Nanobody design against a Bacillota GRAM domain-containing protein

The target is a GRAM domain-containing protein from Bacillota, possibly a single domain of it.

Target sequence: MGGAYSASLCRGGITGGCLTIQPGGLLFTTQKIQVPRDKRRIFIPFADLRGVGPSRVFGFPAVRLETGAQGWEFVIFRRAAFLRELRSCWLGREISF

Starting nanobody, numbered sequentially along the chain: QVQLQESGGGLVQAGGSLRLSCAASEHFFLSATMGWFRQAPGKEREFVAAIGSVDGSTYYADSVKGRFTISRDNAKRTQYLQMSSLKPEDTAVYYCAASDDDDSPKDPEEYDYWGQGTQVTVSS

Predicted structure:
């Protein structure tokens, strides 16, 4: 299991939470009470990812995750650390986090 | 692991032009910064140019400003270094590099991935 990163999902608004590198995918969680309980967890399987790269939202560092159906964009604290860890886990390692 | 492949090096006469290309073999990750460094025999590796993937910001060593132009094609995961008005002092092995960090683009220690290098030789 990889690290946990403070992040905000940028989709129809901004939702603060945590983005975690897990076996098999990326997990976004939020404890915002305005978000229904069944939508407080979003799992993005590595199998669905087509690409990952840096971006910016309102000038803040962000990451963009491309899937076949849609893109995901997260403003993220320590973006370079997240990307480096994700690279090491995604392509070069046969491990559980 | 990102593998970077330089191309476009060779022999050219002083005053001539050359375009270097650097392609990432893996297109899954887009690096935050891509850059060029060079090293002549018996000298330290020196910064040449860099470009940011998000905002397209460019950086150049003073010795190449006005003569070299860096550019990128994010869809192809490729960057280019257009070198013009070449001088014998530009003779070196040129290395492509990439980083997931966009701080300190002139510092070689901030680059995580390096190519094998391509020789550029400028004859007088």
């Amino acid at each position: 299991m990889g690290g946990a990163y403070s992040a905000s999902l940028c989709r129809g608004g901004i939702t603060g939470g945590c983005l975690t590198i897990q076996p098999g995918g990326l997990l976004f969680t939020t404890q915002k009470i305005q978000v229904p309980r069944d939508k407080r967890r979003i799992f993005i399987p590595f199998a669905d990812l087509r690409g990952v790269g840096p971006s910016r939202v309102f000038g803040f560092p962000a990451v963009r995750l491309e899937t076949g159906a849609q893109g995901w964009e997260f403003v993220i604290f320590r973006r370079a650390a997240f990307l480096r860890e994700l690279r090491s886990c995604w392509l070069g390692r046969e491990i559980s986090f | 692991q990102v593998q970077l492949q330089e191309s476009g090096g060779g022999l050219v006469q002083a005053g001539g032009s050359l375009r270097l290309s650097c392609a990432a073999s893996e297109h899954f990750f887009l690096s935050a910064t891509m850059g060029w460094f060079r090293q002549a025999p018996g000298k330290e590796r020196e910064f040449v140019a860099a470009i940011g993937s998000v905002d397209g910001s460019t950086y150049y060593a003073d010795s190449v400003k006005g003569r070299f132009t860096i550019s990128r094609d994010n869809a192809k995961r490729t960057q280019y270094l257009q070198m013009s008005s070449l001088k014998p002092e530009d003779t070196a092995v040129y290395y492509c590099a990439a980083s997931d960090d966009d701080d300190s683009p002139k510092d070689p220690e901030e680059y995580d991935y390096w190519g094998q290098g391509t020789q550029v030789t400028v004859s007088s």

Every structure and binding effect described here is a computer prediction, not a measurement.

The first variant edits the binder's CDR3, with D to E at position 102 and Y to F at position 113. D102 forms salt bridges with target R56 and R79, while Y113 lies against target R87 and hydrogen bonds to it. Honestly, the prediction looks like a step backward, and the starting design stays. The variant has no reliable pose, so contacts cannot explain why two conservative edits cost anything.

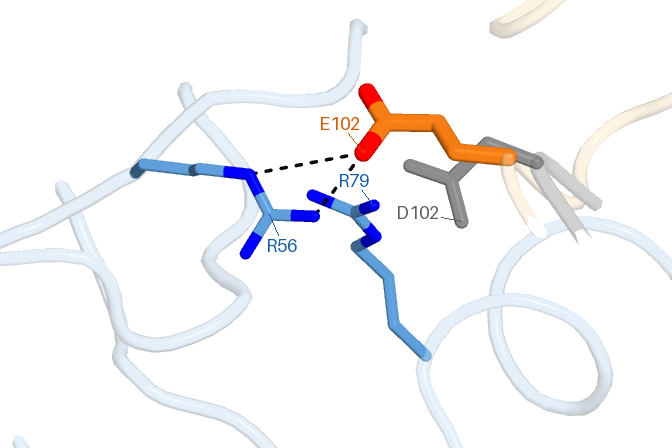
D to E at position 102 beside target R56 and R79, with the old side chain gray, the new one orange and target residues blue. In every panel, a dashed line is a polar contact in that particular model; the text goes by what most predictions agree on, which may be fewer bonds.

K to G at position 106 comes with Y to F at position 113. In CDR3, K106 makes no steady target contact, while Y113 holds target R87. Under these edits, predicted affinity drops sharply, and neither is kept. No dependable pose emerges. Glycine may loosen the loop, but its effect is not isolated.

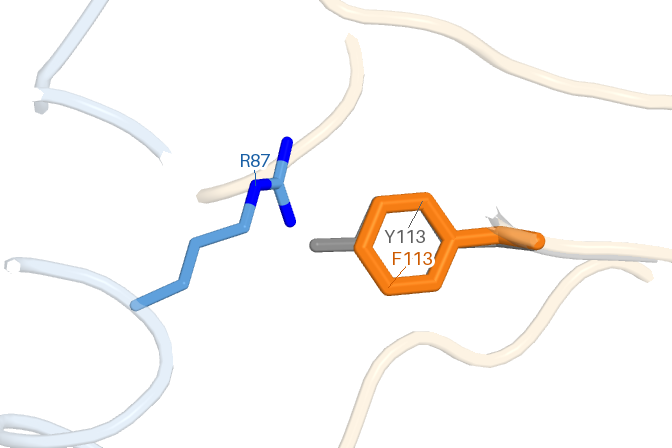
Y to F at position 113 near target R87, overlaid on the earlier design's pose.

In CDR1, the edits are F to V at position 28 and S to E at position 31. F28 rests on target L49, R50, G51, V52 and W90 and hydrogen bonds to V52, backbone to backbone. S31 hydrogen bonds to target R87. This variant should bind far less tightly than the starting design. Its placement is uncertain, but valine probably covers too little of the ring's broad patch, and glutamate may be too long for serine's place.

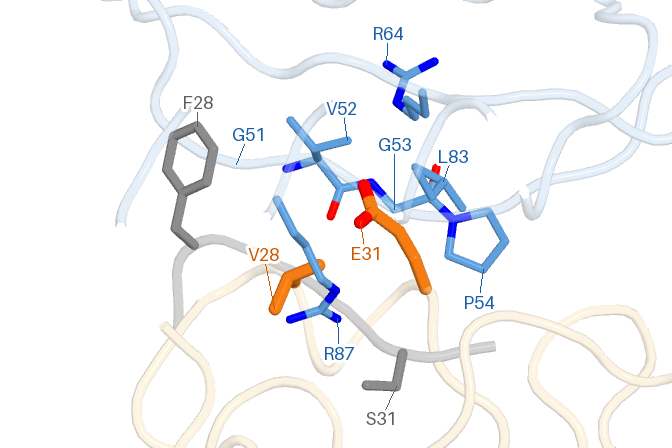
F to V at position 28 and S to E at position 31, overlaid on the earlier pose near target V52 and R87.

Another variant pairs F to L at position 29 with D to E at position 100. F29, in CDR1, sits against target V52, L86, R87 and W90. D100, in CDR3, touches target L83 and R84 and forms a salt bridge with R87. Next to the starting design, it is predicted to bind much worse, with no settled pose. Greasiness and charge are preserved, which suggests that shape matters at one or both sites.

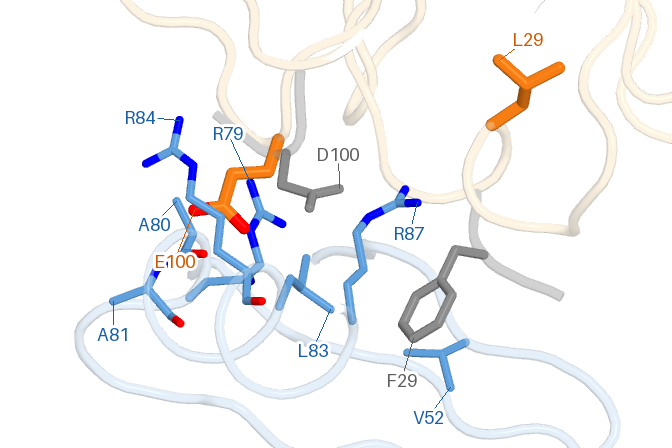
F to L at position 29 and D to E at position 100, overlaid on the earlier pose near target V52, L83, R84 and R87.

Within CDR3, S to Y at position 99 joins D to G at position 112. S99 only grazes target R84, whereas D112 leans on it and forms a salt bridge. Honestly, this looks like a long step backward in the prediction. The pose is unresolved. Glycine cannot pair with the arginine, and tyrosine may crowd it.

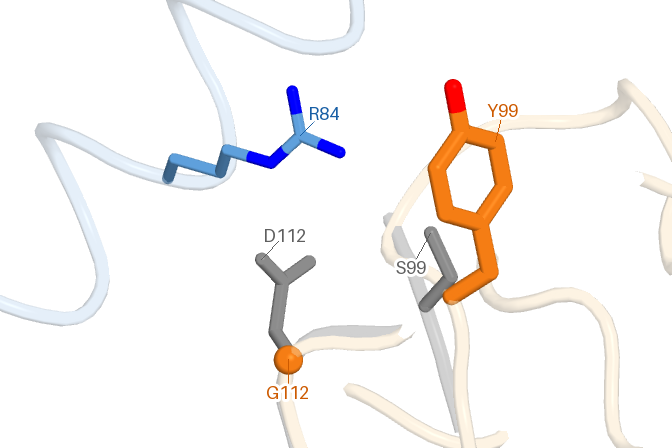
S to Y at position 99 and D to G at position 112, overlaid on the earlier pose near target R84.

S to Y at position 31 is tried with D to E at position 100. Both original residues hold target R87, by a hydrogen bond and a salt bridge respectively. Under these edits, computed affinity falls steeply, and the starting design stands. There is no trustworthy pose, though larger side chains may not fit around this arginine.

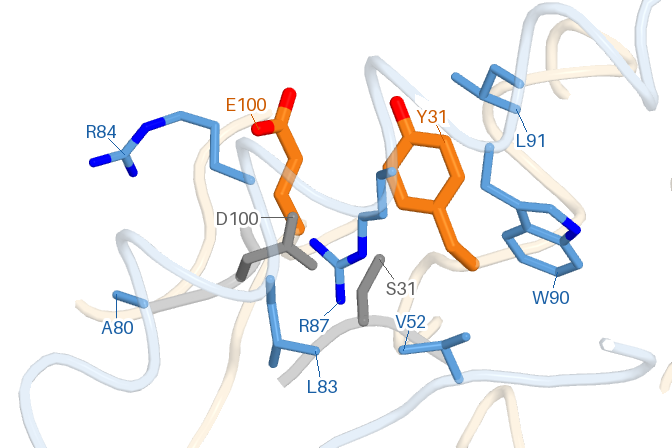
S to Y at position 31 and D to E at position 100, with target L83, R84 and R87.

T to V at position 33 accompanies Y to F at position 113. T33, in CDR1, has no steady target contact, while Y113 has its ring and hydroxyl on target R87. This variant should bind more tightly than the starting design, and it becomes the best design so far, with both edits carried forward. V33 still makes no steady contact, and F113 stays against R87 without the hydrogen bond. Binder S99 and the backbone of binder E110 gain hydrogen bonds to target R84, perhaps because CDR3 settles differently. The hydroxyl seems dispensable here, but since F113 also appears in two weaker variants, it cannot take the credit alone.

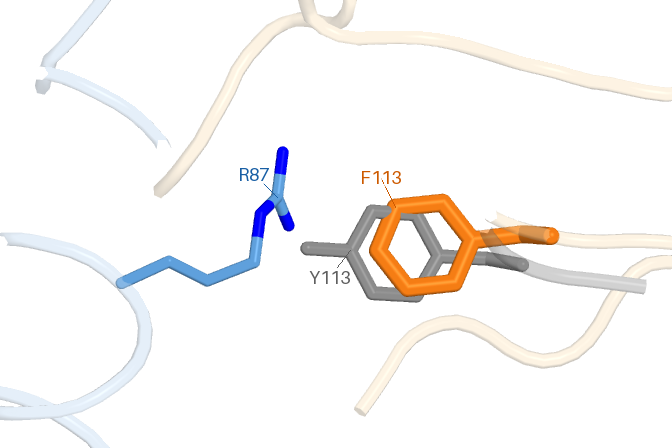
Y to F at position 113 beside target R87.

On this new background come S to L at position 31 and F to L at position 113. S31 now only brushes target P54 and R87, and F113 lies against R87. Next to the best design so far, the variant is predicted to bind far worse and finds no firm pose. Leucine lacks a flat face for arginine to rest on, and it may be too bulky at position 31.

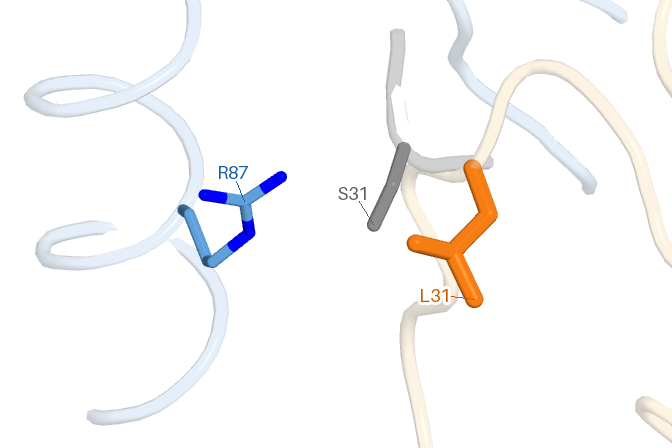
S to L at position 31 beside target R87.

F to H at position 29 is combined with S to V at position 99. F29 occupies the patch around target V52, L86 and W90, and S99 hydrogen bonds to target R84. Honestly, the modelled result looks like a major setback. The pose is unreliable, but histidine is probably too polar for that patch, and valine has no hydroxyl to offer R84.

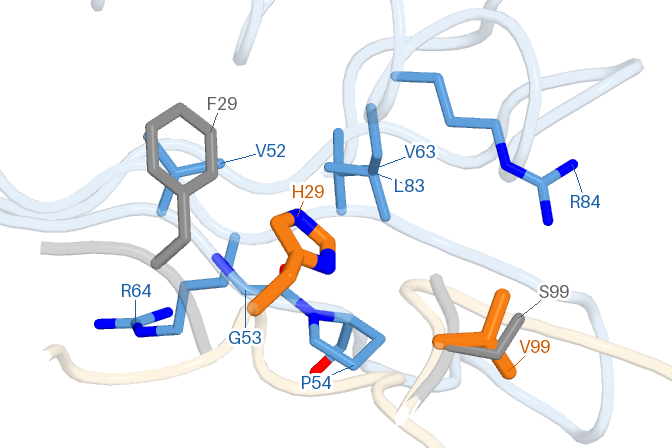
F to H at position 29 and S to V at position 99, overlaid on the earlier pose near target V52, L83 and R84.

F to M at position 29 goes with D to S at position 101. F29 touches target V52, L86, R87 and W90, and D101, in CDR3, rests on target A80. Under these edits, predicted affinity goes down a long way. M29 keeps V52 and R87 but loses L86 and W90, while S101 just skims A80 and R84. A flexible chain seems to fill the site less well than the ring, though the lost negative charge may also matter.

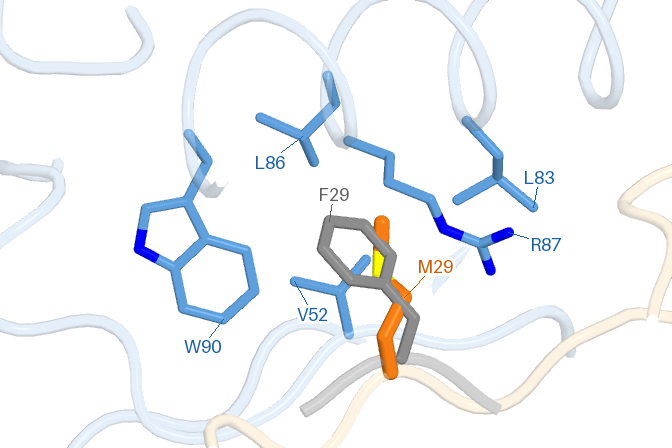
F to M at position 29 among target V52, L83, L86, R87 and W90.

G to I at position 52, in CDR2, is paired with D to E at position 102. Binder G52 makes no steady target contact, and D102 at this stage pairs only with target R79. The variant should bind more tightly than the best design so far, and it takes over with both edits retained. I52 lightly touches target R56, and E102 forms salt bridges with both R56 and R79. Elsewhere, binder D55 gains a salt bridge with R56, S31 regains its hydrogen bond to target R87, and D100 now rests against R87. Glutamate's reach may help, but the same edit was in the weaker first variant, so any benefit probably depends on the surrounding residues.

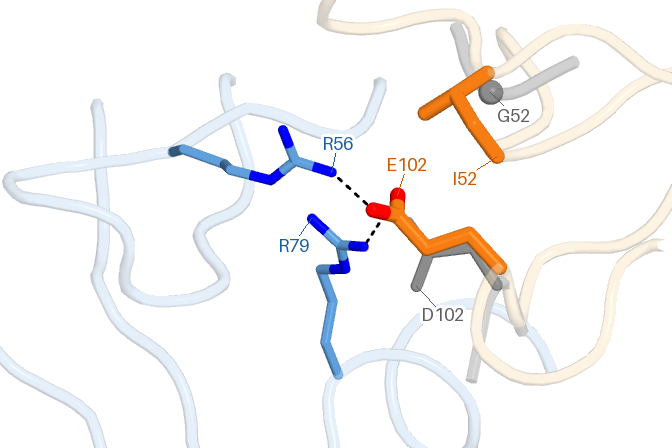
G to I at position 52 and D to E at position 102, with target R56 and R79.

From there, the edits are F to D at position 29 and I to W at position 52. F29 sits in its largely hydrophobic patch, and I52 grazes target R56. Next to the best design so far, predicted binding is much worse, with no clear pose. Placing a charge against target V52, L86 and W90 is probably costly, and tryptophan may crowd CDR2.

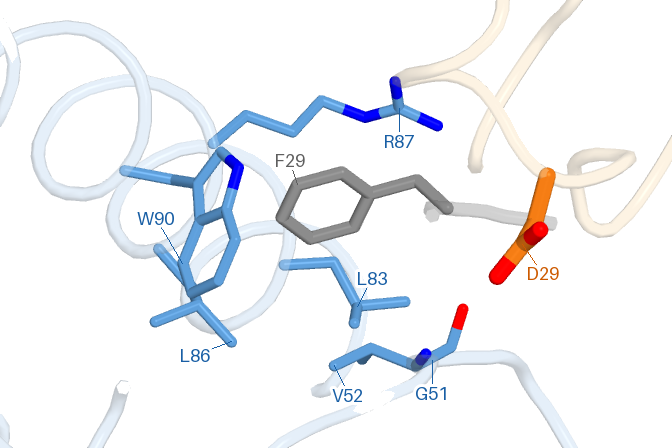
F to D at position 29, overlaid on the earlier pose near target V52, L86, R87 and W90.

In CDR1, L to F at position 30 comes with S to M at position 31. L30 touches target P54 and shares a backbone hydrogen bond with target V52, while S31 hydrogen bonds to target R87. Honestly, the prediction looks like a big step backward. F30 keeps the backbone bond but loses P54. M31 touches R87 without a hydrogen bond, and binder D100 no longer rests against that arginine. The added bulk seems to displace useful contacts.

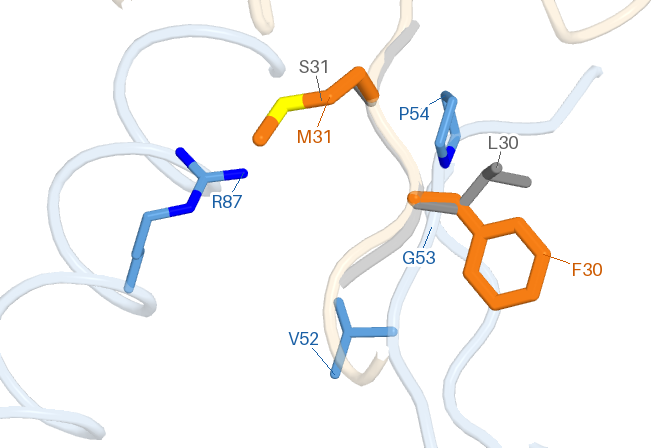
L to F at position 30 and S to M at position 31, with target V52, G53, P54 and R87.

F to H at position 28 is joined by F to W at position 29. These phenylalanines both touch target V52 and W90, where a strand meets a helix. Under these edits, computed affinity drops heavily and the pose becomes uncertain. Aromatic rings alone appear insufficient, perhaps because histidine is more polar and tryptophan larger.

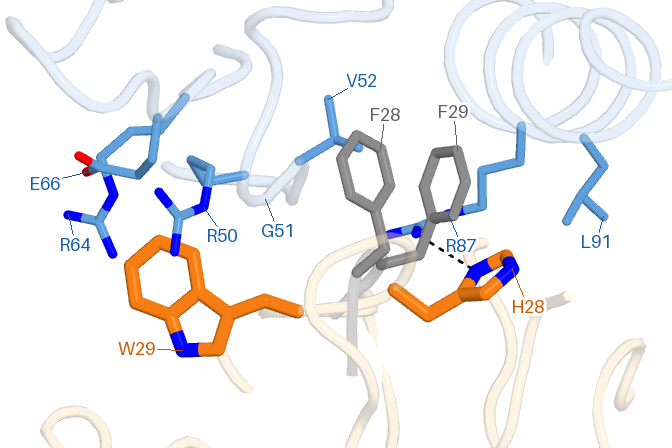
F to H at position 28 and F to W at position 29, near target R50, G51, V52 and R87.

A to L at position 32 is tried with D to S at position 112. A32, in CDR1, sits against target P54, and D112 forms a salt bridge with target R84. This variant should bind far less tightly than the best design so far. No convincing pose is found. Leucine may overfill the space by the proline, and serine gives up the charge that suits R84.

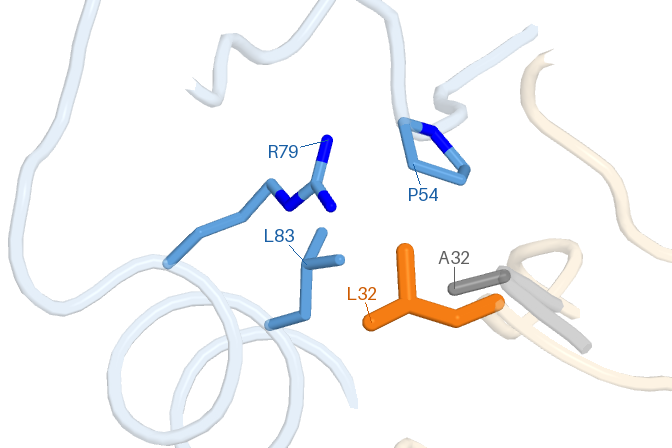
A to L at position 32 near target P54, R79 and L83.

V to N at position 54 accompanies D to G at position 101. Binder V54, in CDR2, lies along target P54, S55 and R56, and D101 touches target A80. Next to the best design so far, the variant is expected to bind much worse, and its position is ill defined. Asparagine may make a poorer surface against the strand, while glycine removes a charge and may slacken CDR3.

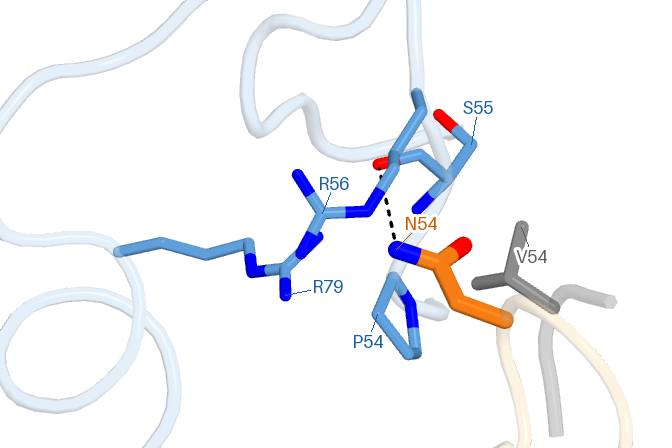
V to N at position 54 beside target P54, S55, R56 and R79.

F to L at position 28 goes with D to S at position 100. F28 spans target L49 to V52 and reaches W90. D100 touches target L83, R84 and R87, with a salt bridge to R87. Honestly, this looks like a large loss in predicted binding. With no reliable pose, the likely costs are less coverage of the strand and no charge to answer R87.

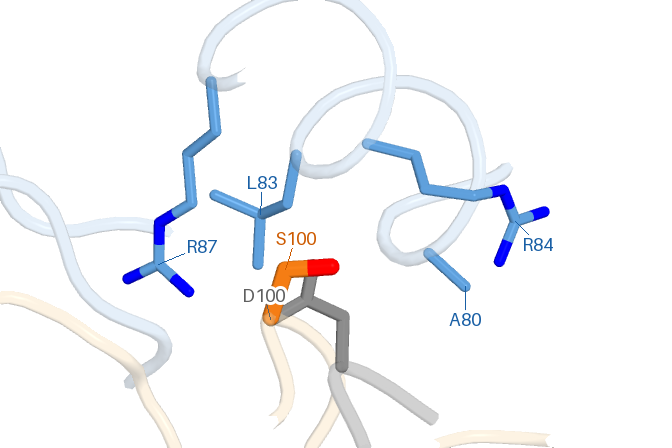
D to S at position 100 among target A80, L83, R84 and R87.

F to L at position 29 is combined with L to F at position 30, swapping two neighbors. F29 reaches target L86 and W90 on the helix, while L30 rests on target P54 on the strand. Under the swap, predicted affinity plunges and no steady pose appears. Composition is unchanged, so the ring's location seems to matter more than overall greasiness.

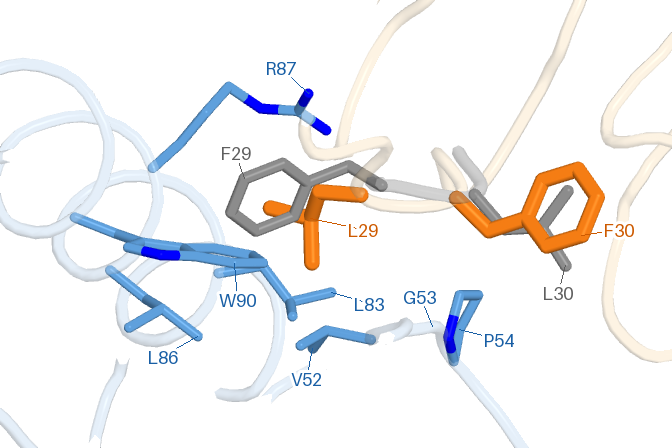
F to L at position 29 and L to F at position 30, near target V52, P54, L86 and W90.

D to G at position 55 is paired with D to E at position 100. Binder D55, in CDR2, forms a salt bridge with target R56, as D100 does with target R87. This variant should bind far less tightly than the best design so far, and it is set aside. Its pose is doubtful. Glycine removes a partner for R56, and glutamate may be too long at position 100, although that edit is never tested alone.

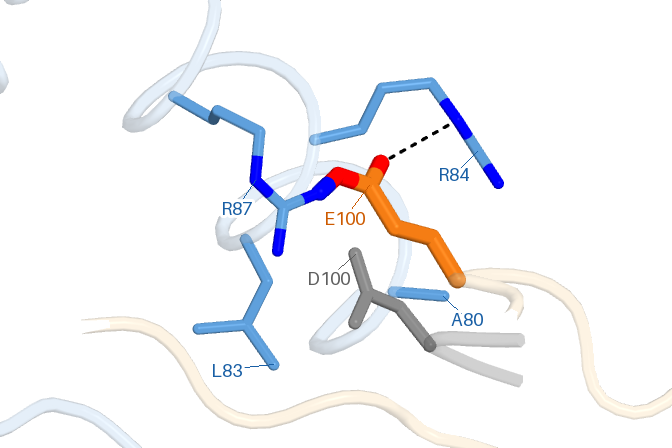
D to E at position 100 among target A80, L83, R84 and R87.

The best design overall carries T to V at position 33, G to I at position 52, D to E at position 102 and Y to F at position 113. It is predicted to bind far better than the starting design, with a confidently modelled interface in which framework residue Q1 also touches target L91.

Final sequence: QVQLQESGGGLVQAGGSLRLSCAASEHFFLSAVMGWFRQAPGKEREFVAAIISVDGSTYYADSVKGRFTISRDNAKRTQYLQMSSLKPEDTAVYYCAASDDEDSPKDPEEYDFWGQGTQVTVSS

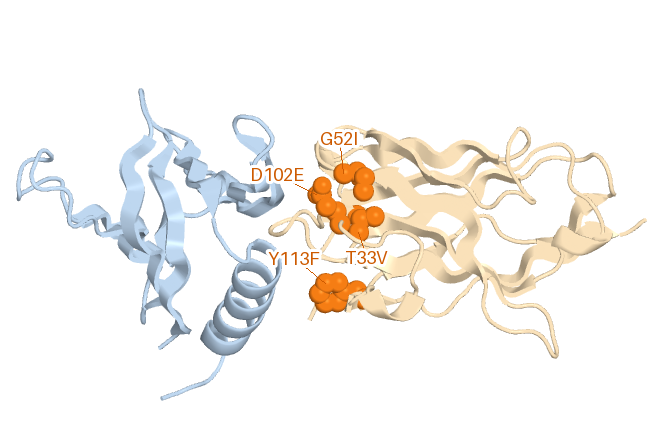
The final complex, with the target pale blue, the binder pale orange and side chains that differ from the start as orange spheres.

The predictions favor a binder that covers the target's hydrophobic patch between strand and helix and meets the surrounding arginines with acids. Because edits always come in pairs, the preferences at single positions are inferences. In CDR1, they favor phenylalanine at binder positions 28 and 29, against target V52, L86 and W90, with the backbone at positions 28 and 30 hydrogen bonded to V52. Binder L30, A32 and V54 supply modest nonpolar side chains around target P54, and position 31 does best as a small serine that bonds to target R87.

Among the charged contacts, the favored pairings are binder D100 with target R87, D112 with R84, D55 with R56, and E102 with both R56 and R79. Binder D101 rests on target A80, and position 113 suits an aromatic ring against R87, with no apparent need for a hydroxyl. The predicted gains come from variants that combine a conservative edit at the interface with a nonpolar edit at a position that had no steady contact, 33 or 52. The predictions argue against replacing either CDR1 phenylalanine, adding bulk at positions 30 to 32, lengthening D100, or removing the acids that face the target's arginines.